The surface that the nanobody covered on its target, a tRNA (cytidine(34)-2'-O)-methyltransferase from Pseudomonadota, consisted of two helical stretches and their adjoining loops, where aliphatic side chains lay among charged and polar ones. All structures and binding effects described here were computed rather than measured, and may be mistaken.

Target sequence: MGHSIDIALFEPQIPPNTGNILRLCANTQSHLHLIQPMGFEINEKTLKRAALDYITPNCYTIYPDIDTFLAKQIHKKIWCASTKANTPYHKIRYSPGNILLFGAETHGLPVNILKNYASIRIPMAPDQRSLNLSNSVAIILYHALYQNDFFNLR

Starting nanobody sequence: QVQLQESGGGLVQAGGSLRLSCAASGSTSSIFVTGWYRQAPGKEREFVAGILSDGDTFYADSVKGRFTISRDNDTVYLQMNSLKPEDTAVYYCAAGGRFIRQRSGLWQYWGQGTQVTVSS

Structure prediction before any mutation:
């Protein structure tokens, strides 16, 4: 449904992470927004090789760049996940149609995106490496789903 | 700098049509997105429709199927069909360049607005 919580990945670089997130989004009826450039291709052949051939094209959208994504999502609330954010993810109220935007594994989100959009972080022990992207998505998504009584998920 | 001039507003009966125009002048080659917002009395300004420099369009759910945005050179049009009293508002044209290259939000330039009134 288009009324759940959406996930957006900025320039994802690691195919297993994106594959896991595709599966997660399909299982939660969350739409996945993929923002190029990516380090790999998503099409029927690559999905079949990854055993994701049950994923239909209406479960995700590919955008040529971040500007196009932001324009087309002009009136959606966007929460940027960043280790540099001051607000923990659990202190936010997430609503239907909100988009959770995650940065590239290698370089995160651009600074001007972080300056212009609200950001959230996952609390972690100090001086530790970042969480794997797919883990970070699952943590925040399922908290947002919980807040919304899991919509129609059983 | 870019200047935006709206025209085409007016009074129309429910079920009728109007076509708004937004003429852009100045440094228009820097425009990546042009769109329409509206503001009814006592309400916040809300997005209506947008068009990208490559011609791709997008709409608010409330107007899908009734409104069509288009562009001819530096003029953007909003064709509004099957108008309802709820569409009564001041309609504003807005435009901006590519967000990643700017320090401000998406919309850098705004017109003065044109009134659309839909009577029942």

Residues are numbered sequentially along each chain, without an antibody numbering scheme. Each design was compared with the parent sequence, meaning the best one up to that point.

The first design put lysine in place of Arg103 in CDR3, the nanobody's third binding loop, and left predicted binding essentially unchanged. Both side chains were positively charged and only grazed the target's Asn116. The mutation was not kept.

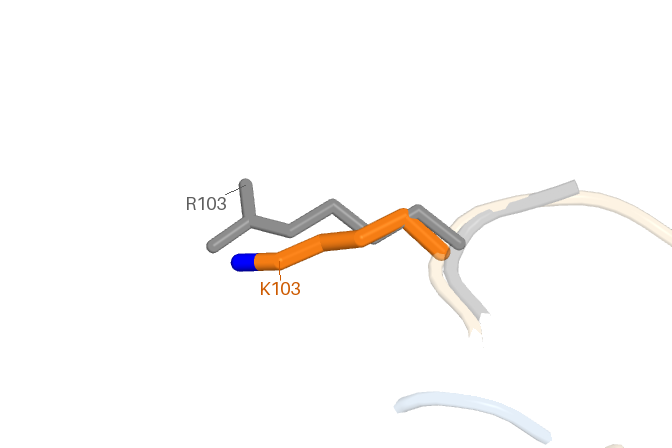
Lysine (orange) in place of Arg103 (gray), with no target residue (blue in the close-ups) near enough to be drawn. Each close-up shows one of several predicted models, with close polar atoms joined by dashes; the discussion ignores those that don't recur across predictions.

Glycine in place of Leu106, also in CDR3, gave a better predicted binder. Leucine had rested on the target's Ala71 and Ile74, whereas glycine hardly reached Ile74. Nearby, the binder's Gln102 gained a backbone hydrogen bond to target Asn116, and its Phe99 traded target Ile113, Asn116 and Tyr117 for Ala71. Removing a side chain may have freed the loop to settle differently. This design became the parent sequence.

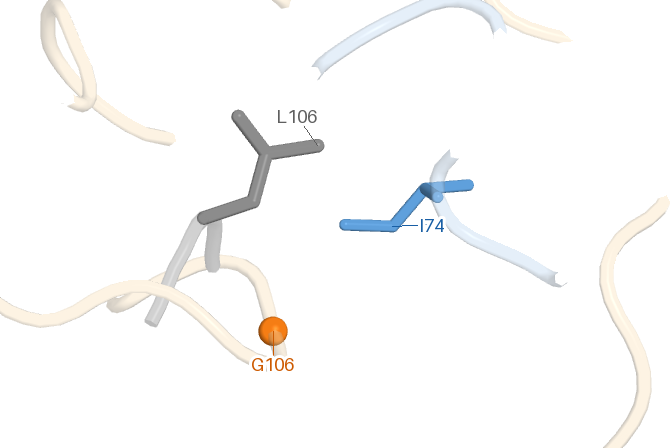
Glycine in place of Leu106 near target Ile74, with the old binder laid onto the new pose.

With tryptophan in place of Phe32 in CDR1, the design ranked far worse. Phenylalanine had lain against the target's Asp67 and Thr68. Tryptophan met Ala71 instead, and the hydrogen bond from binder Gln102 to target Asn116 disappeared. The larger ring probably fitted this helix poorly.

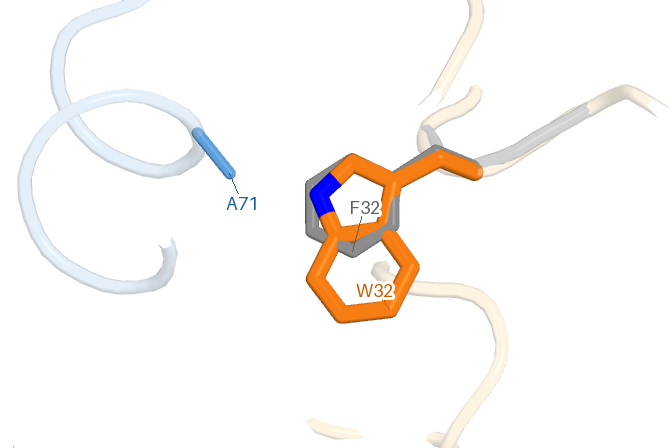
Tryptophan in place of Phe32 near target Ala71, with the old binder laid onto the new pose.

Isoleucine in place of Ser104 in CDR3 was predicted to diminish binding. Serine had brushed the target's Asn116, while isoleucine found no steady partner. Some packing was gained outside the loop, but binder Gln102 again lost its hydrogen bond, suggesting that a branched, nonpolar residue here disturbed CDR3.

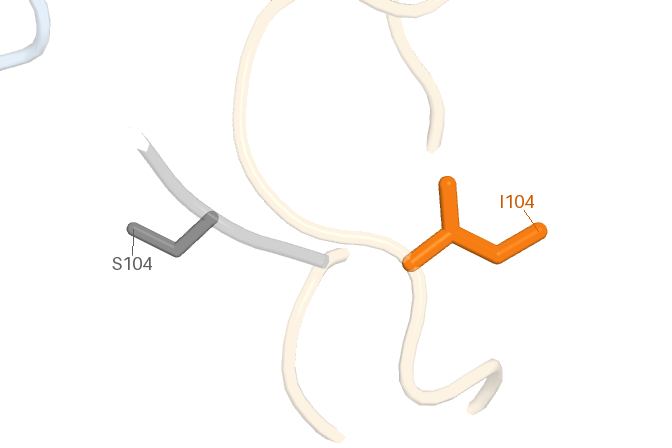
Isoleucine in place of Ser104, with the old binder laid onto the new pose and no target residue close enough to draw.

The next design combined valine in place of Phe32 with methionine in place of Gly106, and the modelled interaction got much weaker. The mutations removed the ring that had covered target Asp67 and Thr68 and added bulk near target Ile74. The complex could not be modelled reliably, and neither mutation could be blamed alone.

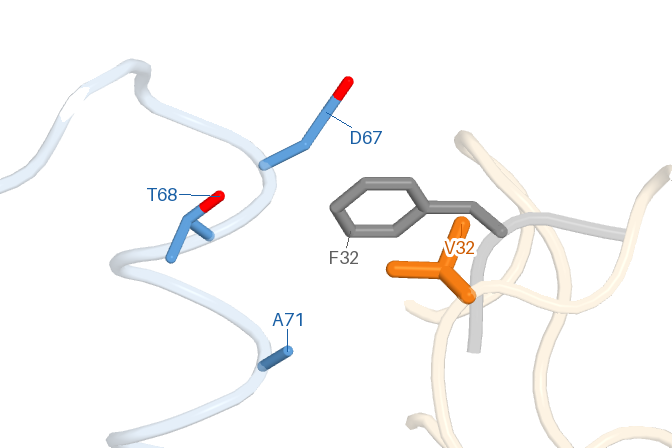
Valine in place of Phe32, with target Asp67, Thr68 and Ala71.

Glutamate in place of Phe99, together with lysine in place of Arg103, was predicted to boost binding. Phenylalanine had contacted the target's Asp67, Leu70, Ala71 and Ile74. In a shifted pose, glutamate hydrogen-bonded to Asn116 on the other helix. Where arginine had made only glancing contact, lysine lay along target Lys115, Asn116 and Tyr117, hydrogen-bonded to the backbone of Lys115, and paired backbone to backbone with Asn116.

Since this lysine had made no difference in the starting sequence, its new role plausibly depended on the altered loop around it, although glutamate was never tried alone. Both mutations joined Gly106 in the parent sequence.

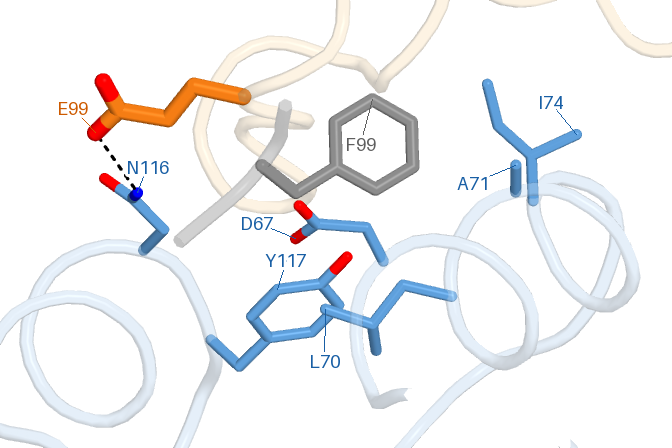
Glutamate in place of Phe99, with target Asp67, Leu70, Ala71, Ile74, Asn116 and Tyr117.

Valine in place of both Lys103 and Gly106 made a far poorer predicted binder. No dependable pose emerged to explain it. Valine lacks the reach and amino group that lysine had offered around target Lys115, and it would stiffen the loop at position 106, so either mutation could have contributed.

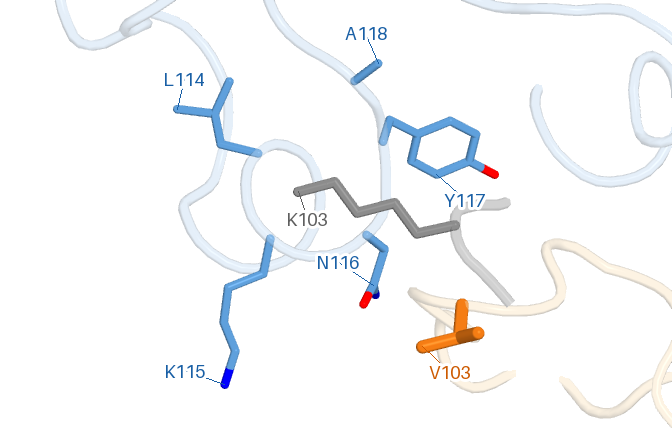
Valine in place of Lys103, laid onto the earlier design's pose beside target Leu114 through Ala118.

A design with methionine in place of Phe32 and leucine in place of Arg101 ranked worse. Methionine kept the contacts with target Asp67 and Ala71 and added Thr68. In CDR3, arginine had leaned on target Asn116, but leucine turned to Leu70, Ala71 and Ile74 as the pose shifted. The binder's Ile100 lost its hold on Leu70 and Ala71, and its Glu99 lost the bond to Asn116. Leucine may have displaced its neighbour, though this design did not separate the two mutations.

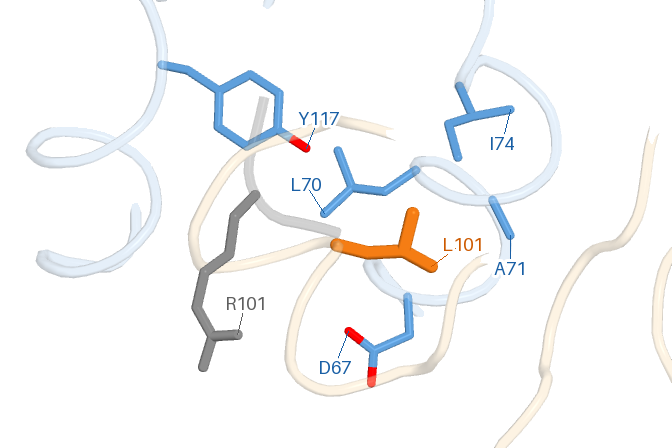
Leucine in place of Arg101 among target Asp67, Leu70, Ala71, Ile74 and Tyr117, with the old binder laid onto the new pose.

When methionine in place of Phe32 was paired with valine in place of Phe58 in CDR2, the modelled interaction became far weaker. In the parent sequence, the first ring had covered target Asp67 and Ala71, and the second Lys72 and His75. Losing two broad aromatic surfaces may have been too costly, but the new placement was too uncertain to show how.

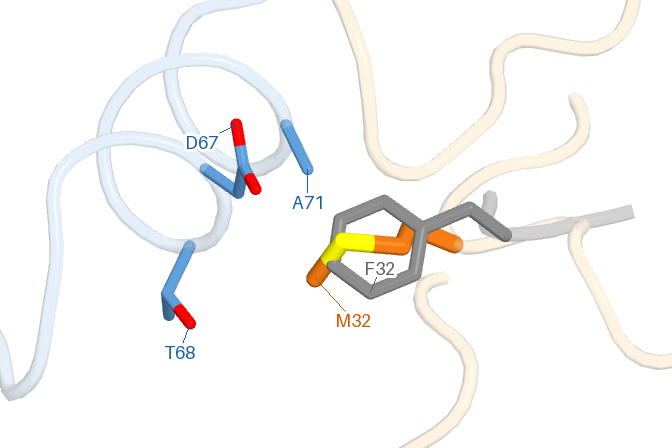
Methionine in place of Phe32, with target Asp67, Thr68 and Ala71.

Isoleucine in place of Trp107 in CDR3 was predicted to diminish binding sharply. Both residues touched the target's Ile74, but the pose moved. Despite some new packing, binder Phe58 left target His75 and binder Glu99 lost its bond to target Asn116. The large indole ring seemed to help set the nanobody's orientation.

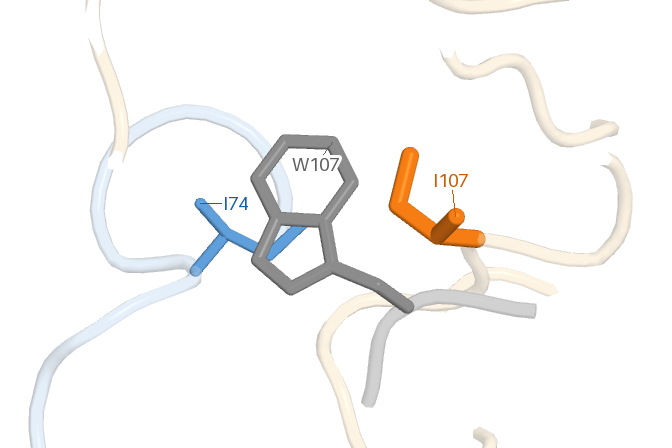
Isoleucine in place of Trp107 beside target Ile74.

Lysine in place of Arg98 and asparagine in place of Gly106 together ranked far worse. Lysine stayed against the target's Asp67 but lacked arginine's salt bridge, so conserving the charge did not conserve the interaction. Asparagine pressed on target Ile74, which glycine had scarcely met, and the bond from binder Glu99 to target Asn116 was lost. Either mutation might have been responsible.

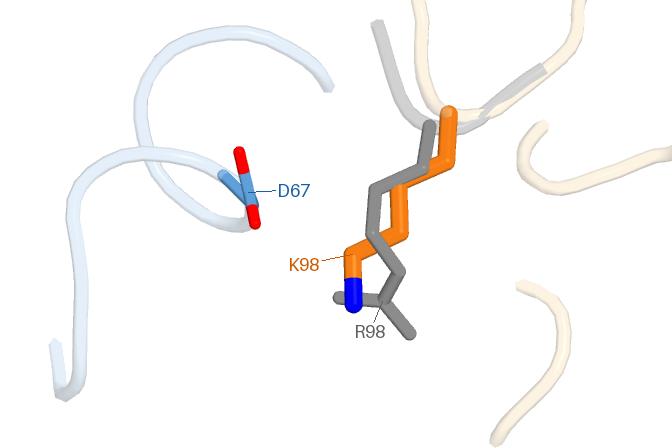
Lysine in place of Arg98 beside target Asp67.

Isoleucine in place of Val33 in CDR1 produced a much poorer predicted binder. It retained valine's contact with target Ala71 and added Ile74, so the contacts did not explain the result. Crowding by the extra carbon was one possibility.

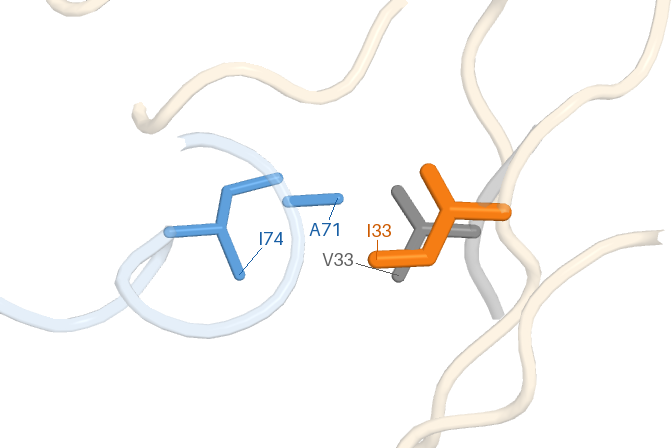
Isoleucine in place of Val33, with target Ala71 and Ile74.

With asparagine in place of Arg101, the modelled interaction got stronger. Arginine had simply rested against the target's Asn116, while asparagine kept that contact and added a hydrogen bond. A short amide can both donate and accept such bonds, which probably suited this polar partner. The mutation entered the parent sequence.

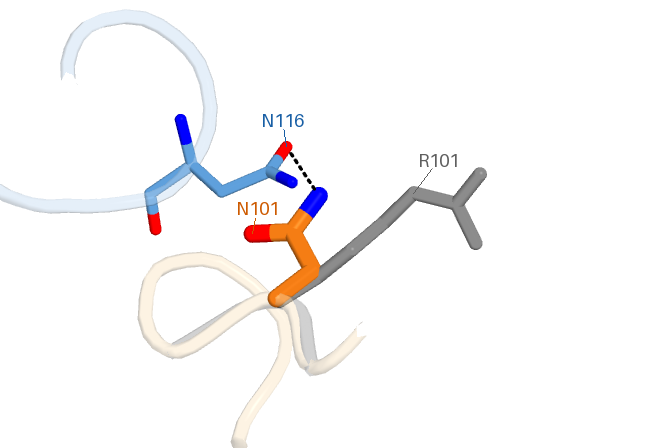
Asparagine in place of Arg101 beside target Asn116.

Arginine in place of Asn101 and leucine in place of Gly106 restored two starting residues, and the design ranked far worse. Position 101 lost target Asn116 and only skimmed Asn112, while leucine returned to target Ala71 and Ile74. The pose shifted, taking binder Phe32 and Leu52 off Ala71. The result agreed with the earlier single mutations at both positions.

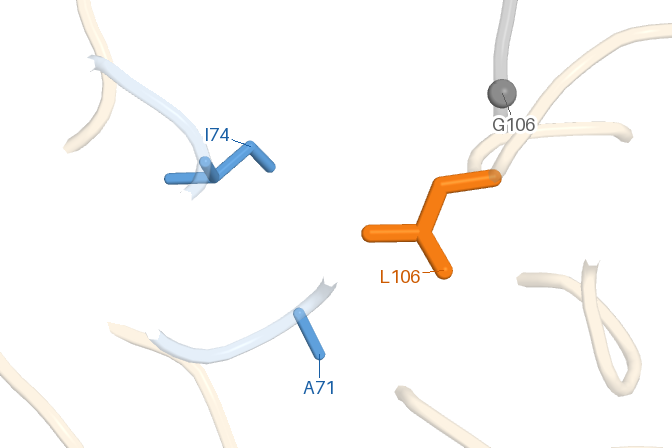
Leucine in place of Gly106 near target Ala71 and Ile74, with the old binder laid onto the new pose.

Leucine in place of Asn101, on its own, was predicted to diminish binding greatly. It abandoned target Asn116 for Leu70, Ala71 and Ile74, with a backbone hydrogen bond to Tyr117. As before, the pose shifted, binder Ile100 lost Leu70 and Ala71, and binder Glu99 lost Asn116. New hydrogen bonds from binder Gln102 did not compensate. Two adjacent hydrophobic residues appeared to be competing for one patch.

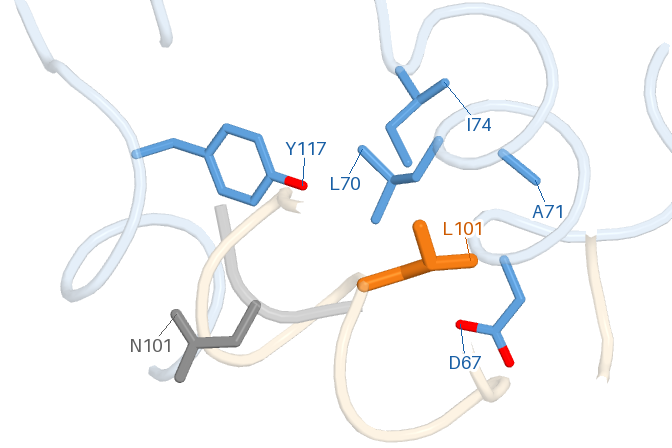
Leucine in place of Asn101 among target Asp67, Leu70, Ala71, Ile74 and Tyr117, with the old binder laid onto the new pose.

The best design overall carried glutamate in place of Phe99, asparagine in place of Arg101, lysine in place of Arg103 and glycine in place of Leu106, all in CDR3. It ranked far better than the starting nanobody, and its interface was predicted with confidence.

Final nanobody sequence: QVQLQESGGGLVQAGGSLRLSCAASGSTSSIFVTGWYRQAPGKEREFVAGILSDGDTFYADSVKGRFTISRDNDTVYLQMNSLKPEDTAVYYCAAGGREINQKSGGWQYWGQGTQVTVSS

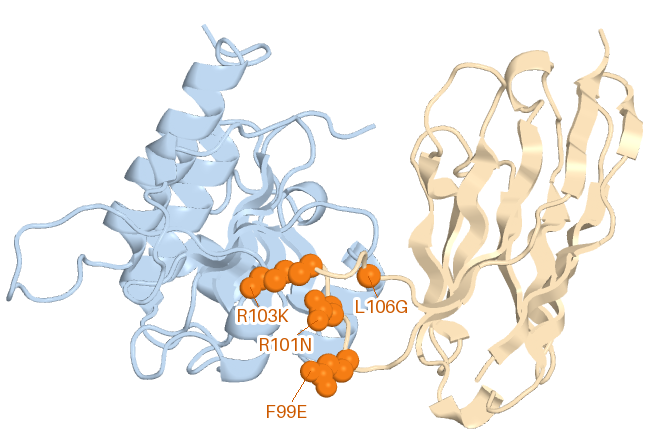
The whole final complex, with the target pale blue, the binder pale orange and the side chains that differ from the start as orange spheres.

The predictions favored a binder that met this surface in two ways. Along the target's stretch from Asp67 to His75, they favored keeping the binder's aromatic Phe32, Phe58 and Trp107 and its compact Val33. Binder Phe47, Leu52 and Ile100, never varied, completed the packing, while its Arg98 and Asp56 formed salt bridges to target Asp67 and Lys72, respectively. Around target Lys115 and Asn116, the preference was for hydrogen bonds from the binder's polar Glu99, Asn101, Gln102 and Lys103, with glycine at position 106 apparently letting the loop settle. The predictions argued against hydrophobic replacements at binder positions 101 and 104, extra bulk at 32, 33 and 106, and a smaller aliphatic residue at 107, even when these brought new contacts.